Substitutions in a Helical Minibinder Against Bacterial Peptidase E

The target is peptidase E, a bacterial enzyme that cleaves dipeptides beginning with aspartate; the chain used here may be only one domain of it.

Target sequence: MELILGGGGDENTSLESHKLFFDLLDGSKRVLYIPIAILSEKYTPEGCLSWFSNAFKNIGHLDITMLTKFEDIGTSLNEYSGIYIGGGNTFKLLWEIKNSKFVKNVSEYEGVIYGGSAGAIIFGKDISTADHADKNDVNLKDIFSLDYLSGYNIWCHYNDSDSNHIQKLLEKGQKIISIGEDSAVYSNDGKKVKSIGANVRIHIQEKYPLKLAPQEQFELVL

The site combines a helical stretch, K98 to E108, with the loop S145 to G151, the loop N188 to K191, and the chain ends at M1 and L222. It is rich in charge: K98, K101, K104 and K191 are basic, while E108, D147 and D189 are acidic. Between them lie smaller apolar patches at V103, L146 and L149.

The binder is a 66-residue helical minibinder.

Starting sequence: NLDFNQLMFIALLIKNAARRGADPDYLQERLDDFRENVEDIEDEEEYDYLKRQAAKLQRRIDKLRQ

In silico complex, binder last:
Amino acid sequence: MELILGGGGDENTSLESHKLFFDLLDGSKRVLYIPIAILSEKYTPEGCLSWFSNAFKNIGHLDITMLTKFEDIGTSLNEYSGIYIGGGNTFKLLWEIKNSKFVKNVSEYEGVIYGGSAGAIIFGKDISTADHADKNDVNLKDIFSLDYLSGYNIWCHYNDSDSNHIQKLLEKGQKIISIGEDSAVYSNDGKKVKSIGANVRIHIQEKYPLKLAPQEQFELVL
Amino acid sequence: NLDFNQLMFIALLIKNAARRGADPDYLQERLDDFRENVEDIEDEEEYDYLKRQAAKLQRRIDKLRQ
């Protein structure tokens, strides 16, 4: 399984990671889009589909299927060459995942998963990096998450004003990959990450943040 | 009672804690609790799948002790 985690940009700032996702798809270009984290009266499935299709208009055509309820997830995800997990409320998204077959289906999945914002944060050890931005309206009690990156947490929408908040999380024993809105990380083994764009940083307690150069690889320390 | 989906998430948590080198005695306690909950699963395919996950987790914990 290949994993792309985006910092939460738009079709222009995330162009490089959108191209990487497209290039990793097989010839079918079949994609499952999971907008569940953002769906509401304001953000409809039709609006989400239009937004996602438009993000790829200058890259190529996708054959998109929407998953708007996790109970509608099938027995296997392998009919899709790729999965995109949209942003929105991270607590809602994790709660929905824990009450679905998503974990089993992903454990058997061999394609590419691309997560943006909330859809990226859920691949961390826990979702505590969402506390400052998302409200826990579903009363999720256990925030441990999928942990695909060797116990690192994911901080999306990073800018330099976040450094003090991140430092407090490091003092609590976290390790954090921060991702700017124009950037993403790629991993195919959960042990190494590759920087997509110029604004990926590795935060470990008592060290200056390591800013990765574009395409630089970093081996995650356990 | 925990269902299949909740148990799959717990199995993932145990696996990933083992990968981080968590205390093998702690992991064994979590796996023992997992096994107890698996015995309440009525669906045969789900039960067999979860039993296989438990066996994989046991081997991973055993390797940490070596």

Helix 1 supplies most of its contacts. F4 and M8 lie on K104, F9 covers L94, K98, V103, F144 and S145, L12 meets V103 and L146, and L13 meets F144. N5 and N16 hydrogen-bond to the target's backbone, and R20 forms a salt bridge with D147. From helix 3, E46 pairs with K101, and Y49 packs on K104 and hydrogen-bonds to E108. All structures and outcomes described here are computed, with each predicted complex judged at its interface; none is measured.

1. The first mutant combines three substitutions: F to L at position 9, N to E at position 16 and Y to M at position 49. The set is strongly disfavored by the calculation, and the model finds no reliable placement for the binder. In the template, F9 spans the patch from L94 to S145, N16 hydrogen-bonds to the backbone of L146 and D147, and Y49 holds K104 and E108. One plausible factor is that E16 would bring a negative charge towards D147, but the three effects cannot be separated. The starting design remains the template.

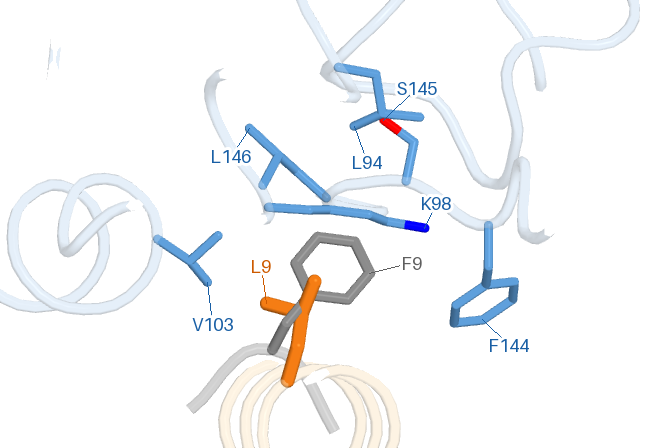
Close-up of F9L, with the old side chain in gray, the new one in orange and target residues including L94, K98, V103 and F144 in blue. Only one of the repeated predictions is pictured each time, with dashes for its possible hydrogen bonds; the text goes by what most predictions agree on, which may be fewer bonds.

2. The next mutant carries R to Y at position 20, near the end of the helix 1 contact surface. This substitution is favored by the calculation, and it becomes part of the template. R20 makes a salt bridge with the target's D147 but also sits close to K125, a like charge. Y20 instead hydrogen-bonds through its side chain to the backbone of D147, Y148 and L149, and packs on Y148, L149, S150 and G190. The gain probably reflects the broader surface an aromatic ring offers this loop. Elsewhere, L12 now reaches Y148, while F9 loses L94.

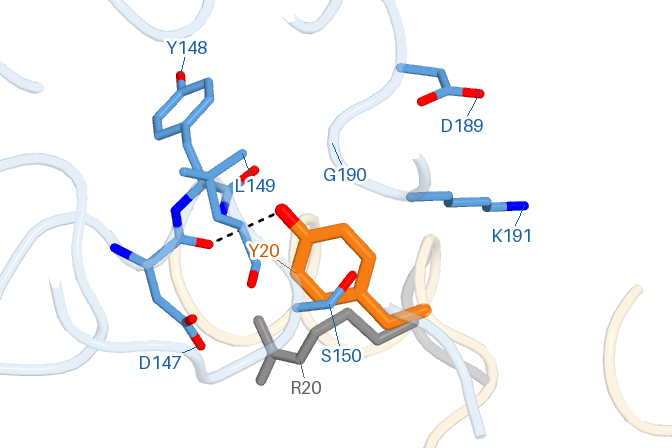
Close-up of R20Y, with the old binder laid onto the new pose, beside D147, Y148, L149, S150 and G190.

3. Here F becomes Y at position 4, at the start of helix 1. The calculation strongly disfavors the substitution, so the template is unchanged. F4 rests on the target's K104; with Y4, no dependable binding pose emerges, and there are no new contacts to interpret. The two side chains differ only by a hydroxyl group, so added polarity at an otherwise nonpolar contact may be involved, though this alone hardly accounts for so large an effect.

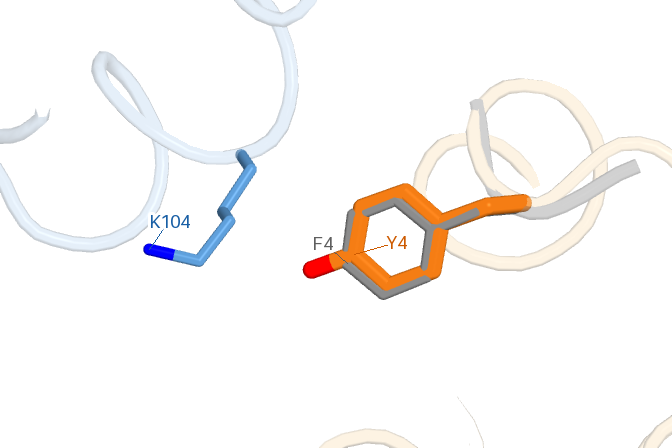
Close-up of F4Y, with the mutant laid onto the earlier design's pose, beside K104.

4. Three substitutions enter together: M to A at position 8, F to L at position 9 and Y to W at position 49. The combination is strongly favored and supplies the new template. A8 gives up most of M8's contact with K104. L9 keeps K98 and V103 but releases F144 and S145. On helix 3, W49 retains the packing on K104 and the hydrogen bond to E108, and adds packing against E108. L13 gains L146, N16 gains Y148, and the R19 side chain now hydrogen-bonds to the backbone of M1. The larger ring at position 49 may contribute, but this mutant does not show which substitution matters.

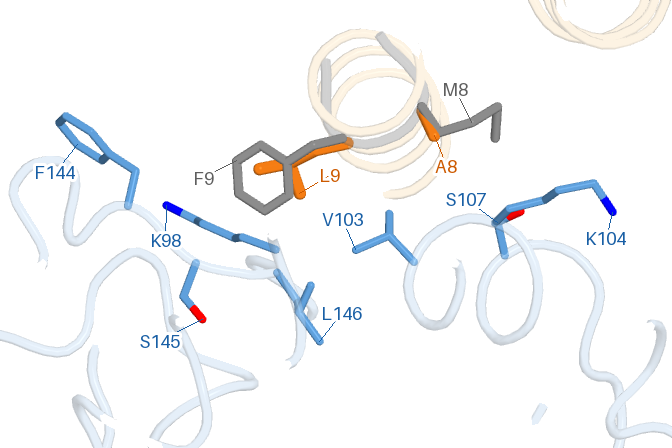
Close-up of F9L and M8A beside K98, V103, K104, F144 and S145.

5. This mutant has D to N at position 3, in the loop before helix 1. The calculation is indifferent to it, and the template stays in place. Neither D3 nor N3 holds a steady contact with the target, which probably explains why removing the charge matters so little. Small shifts occur elsewhere: F4 gains K101 and N5 gains S100, while R19 loses its bond to M1 and Y20 its packing on L149.

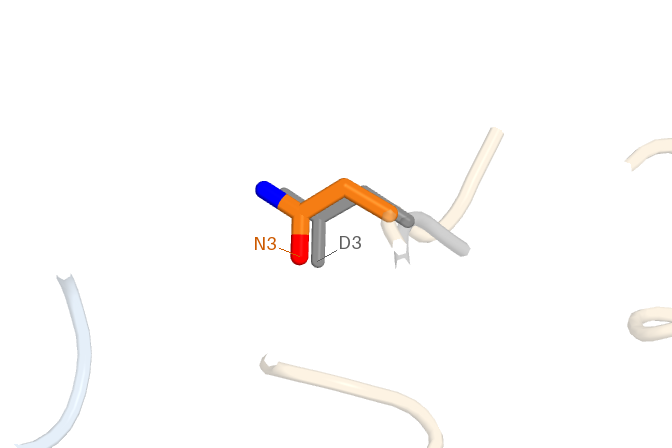
Close-up of D3N, with no target residue near enough to be drawn.

6. The next set, all on helix 1, is L to F at position 13, K to V at position 15 and Y to F at position 20. It is strongly disfavored, the binder's placement becomes unreliable, and the template is kept. L13 packs on L146, the K15 side chain hydrogen-bonds to the backbone of S107, and Y20 hydrogen-bonds to D147 while packing on the surrounding loops. Neither V15 nor F20 has a polar side-chain group to replace those hydrogen bonds, which is a likely cost, but the trial cannot divide the blame among the three.

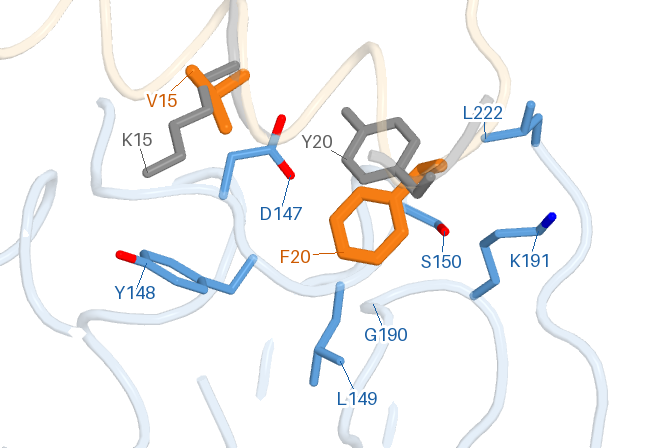
Close-up of Y20F and K15V, with the mutant laid onto the earlier design's pose, beside D147, Y148, L149, S150 and K191.

7. L to F at position 13 is now made alone. It too is strongly disfavored, and the template does not change. L13 packs on the target's L146, whereas F13 loses that contact and only skirts D147. R19 also loses its hydrogen bonds to the backbone of M1 and N188, and N16 leaves Y148. New contacts from F4, N5 and A8 do not compensate. The bulkier ring is probably poorly accommodated here. Since this substitution is harmful by itself, the previous mutant says little about positions 15 and 20.

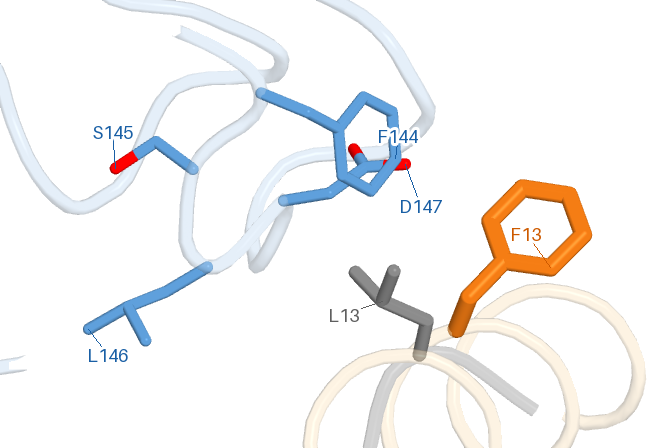
Close-up of L13F beside F144, S145, L146 and D147.

8. At position 19, on helix 1, R is replaced by D, reversing the charge. The outcome is neutral, and the template stands. R19 hydrogen-bonds to the backbone of M1 and N188 and packs on D189; D19 loses all of this and merely approaches K191. K15 and Y20 also lose hydrogen bonds, while F4, N5 and L12 gain packing. The inference is that R19's contacts, though numerous, contribute little to the predicted affinity.

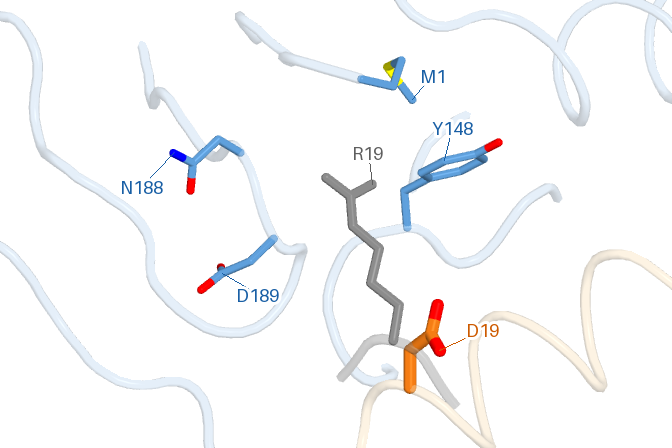
Close-up of R19D beside M1, Y148, N188 and D189.

9. This mutant shortens L to A at position 9. The substitution is strongly disfavored, and the model no longer settles on a clear binding pose; the template is retained. L9 packs on K98 and V103 of the target helix. Alanine has far less nonpolar surface, and probably leaves this patch largely uncovered.

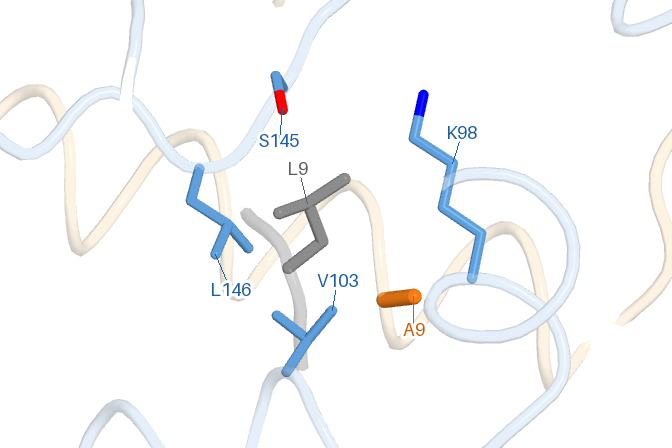
Close-up of L9A beside K98, V103, S145 and L146.

10. Position 19 is changed again, this time from R to Q. The calculation registers no real difference, and the template carries on as before. Q19 still packs on D189 but lacks the hydrogen bonds to M1 and N188. Meanwhile F4 gains K101, and E46 forms a salt bridge with the same lysine. As with aspartate, losing arginine's hydrogen bonds has little predicted consequence, which suggests a tolerant position.

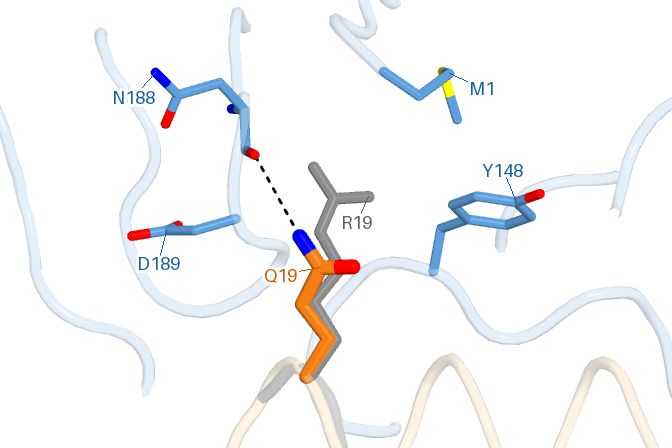
Close-up of R19Q beside M1, Y148, N188 and D189.

11. F to Y at position 4 is tested in the current template. It is disfavored, though less severely than in the earlier background, and is not adopted. The pose now holds, and Y4 packs on both K101 and K104, where F4 touches only K104. No hydrogen bond accompanies the new hydroxyl, so its polarity may go uncompensated. R19 loses its backbone hydrogen bonds and N16 its packing on Y148, but the contacts as a whole do not clearly explain the decline.

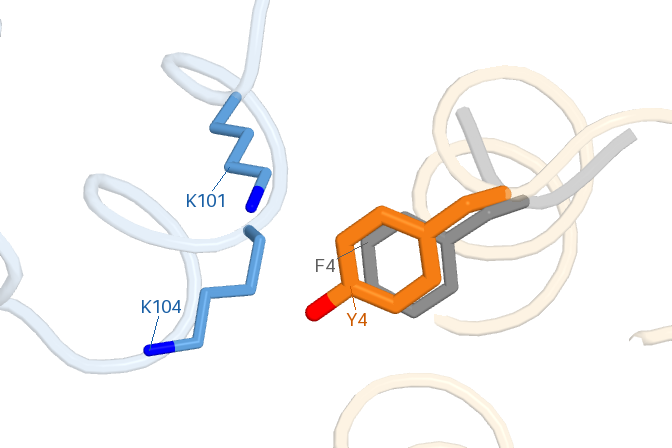
Close-up of F4Y beside K101 and K104.

12. On helix 3, W reverts to Y at position 49. The reversion is disfavored, so the template keeps W49. Tyrosine preserves the packing on K104 and the hydrogen bond to E108, but not the packing on E108. Tryptophan's larger aromatic surface is the likely advantage, and this single substitution supports its value within the present template. Smaller losses appear at R19 and Y20.

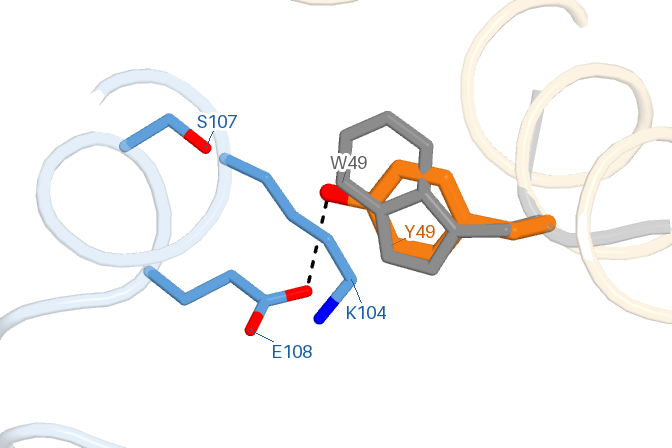
Close-up of W49Y beside K104, S107 and E108.

13. L to M at position 12, in the middle of the helix 1 surface, is strongly disfavored, leaving the template as it was. L12 packs on V103, S107 and Y148; M12 keeps the first two but exchanges Y148 for L146. R19 loses its hydrogen bonds to M1 and N188, and Y20 its packing on L149. Both side chains are nonpolar, so the difference may lie in methionine's longer, more flexible shape, but the contacts only partly account for so large a penalty.

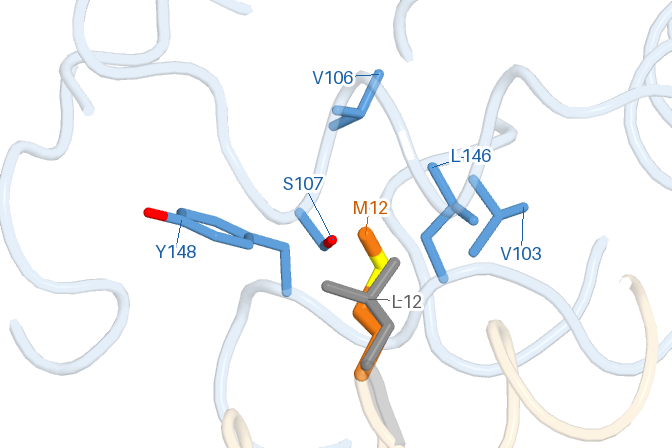
Close-up of L12M beside V103, V106, S107, L146 and Y148.

14. Position 9 next receives Y in place of L. The calculation disfavors the substitution, and the template again persists. Y9 keeps K98 and V103, adds packing on S145, and hydrogen-bonds through its side chain to the backbone of F144 and S145. R19 and Y20 also gain packing on Y148. The contacts therefore point the wrong way and do not explain the result; the extra bulk or polarity may carry a cost they do not show.

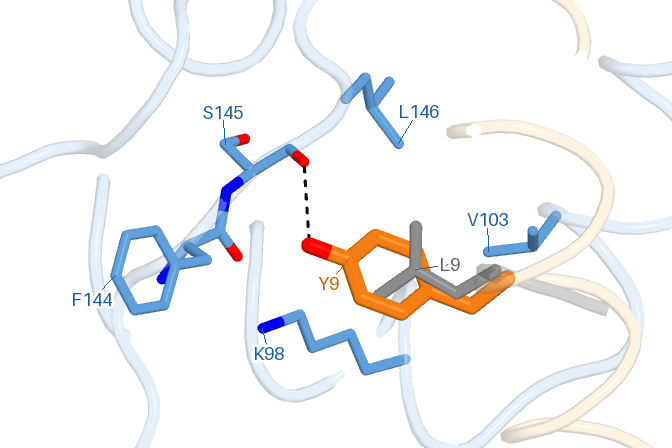
Close-up of L9Y beside K98, V103, F144, S145 and L146.

15. This mutant joins L to F at position 12, K to Q at position 15 and R to K at position 19. The set is strongly disfavored, no trustworthy pose results, and the template is unaltered. L12 packs on V103, S107 and Y148, K15 hydrogen-bonds to the backbone of S107, and R19 binds the backbone of M1 and N188. A bulkier ring at position 12 may fit poorly, but the separate contributions remain unknown.

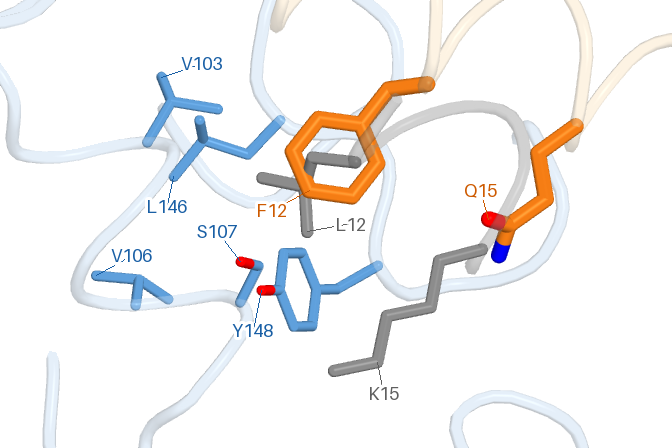
Close-up of L12F and K15Q beside V103, V106, S107, L146 and Y148.

The best design overall is the template established by the fourth mutant, with A8, L9, Y20 and W49. It is strongly favored over the starting design.

Final sequence: NLDFNQLALIALLIKNAARYGADPDYLQERLDDFRENVEDIEDEEEYDWLKRQAAKLQRRIDKLRQ

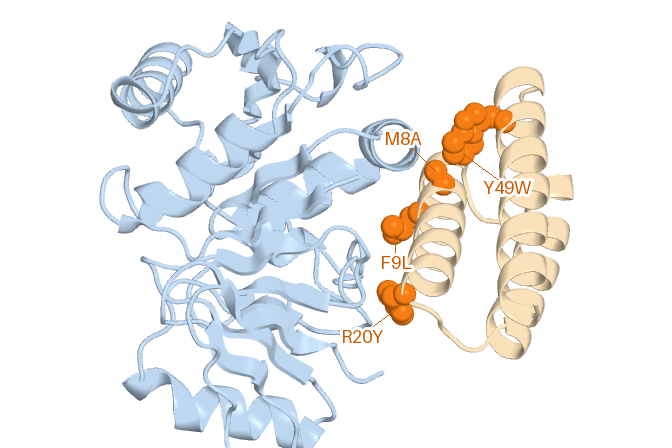
The whole final complex, with the target in pale blue, the binder in pale orange and the side chains that differ from the start shown as orange spheres.

What the predictions favor for this target is a mostly nonpolar helix 1, with polar groups where the loops can be hydrogen-bonded, and a broad aromatic on helix 3. Position 9 needs a mid-sized nonpolar side chain against K98 and V103: leucine is preferred to alanine or tyrosine. Leucine is also preferred at position 13, facing L146, where phenylalanine should be avoided, and at position 12, where methionine fares badly and phenylalanine appears only in a failed set. Phenylalanine suits position 4, beside K104, better than tyrosine does.

Tyrosine at position 20 is favored over arginine against the loop around D147 to S150; the value of its hydroxyl is not isolated. Tryptophan at position 49 is favored over tyrosine beside K104 and E108. Positions 3 and 19 tolerate the changes tested singly, so contacts alone are an unreliable guide to importance. Alanine at position 8 belongs to the best design, but its own effect is unknown. Keeping K15 and N16, which hydrogen-bond to the target's backbone, is a cautious choice, since both were altered only alongside other residues.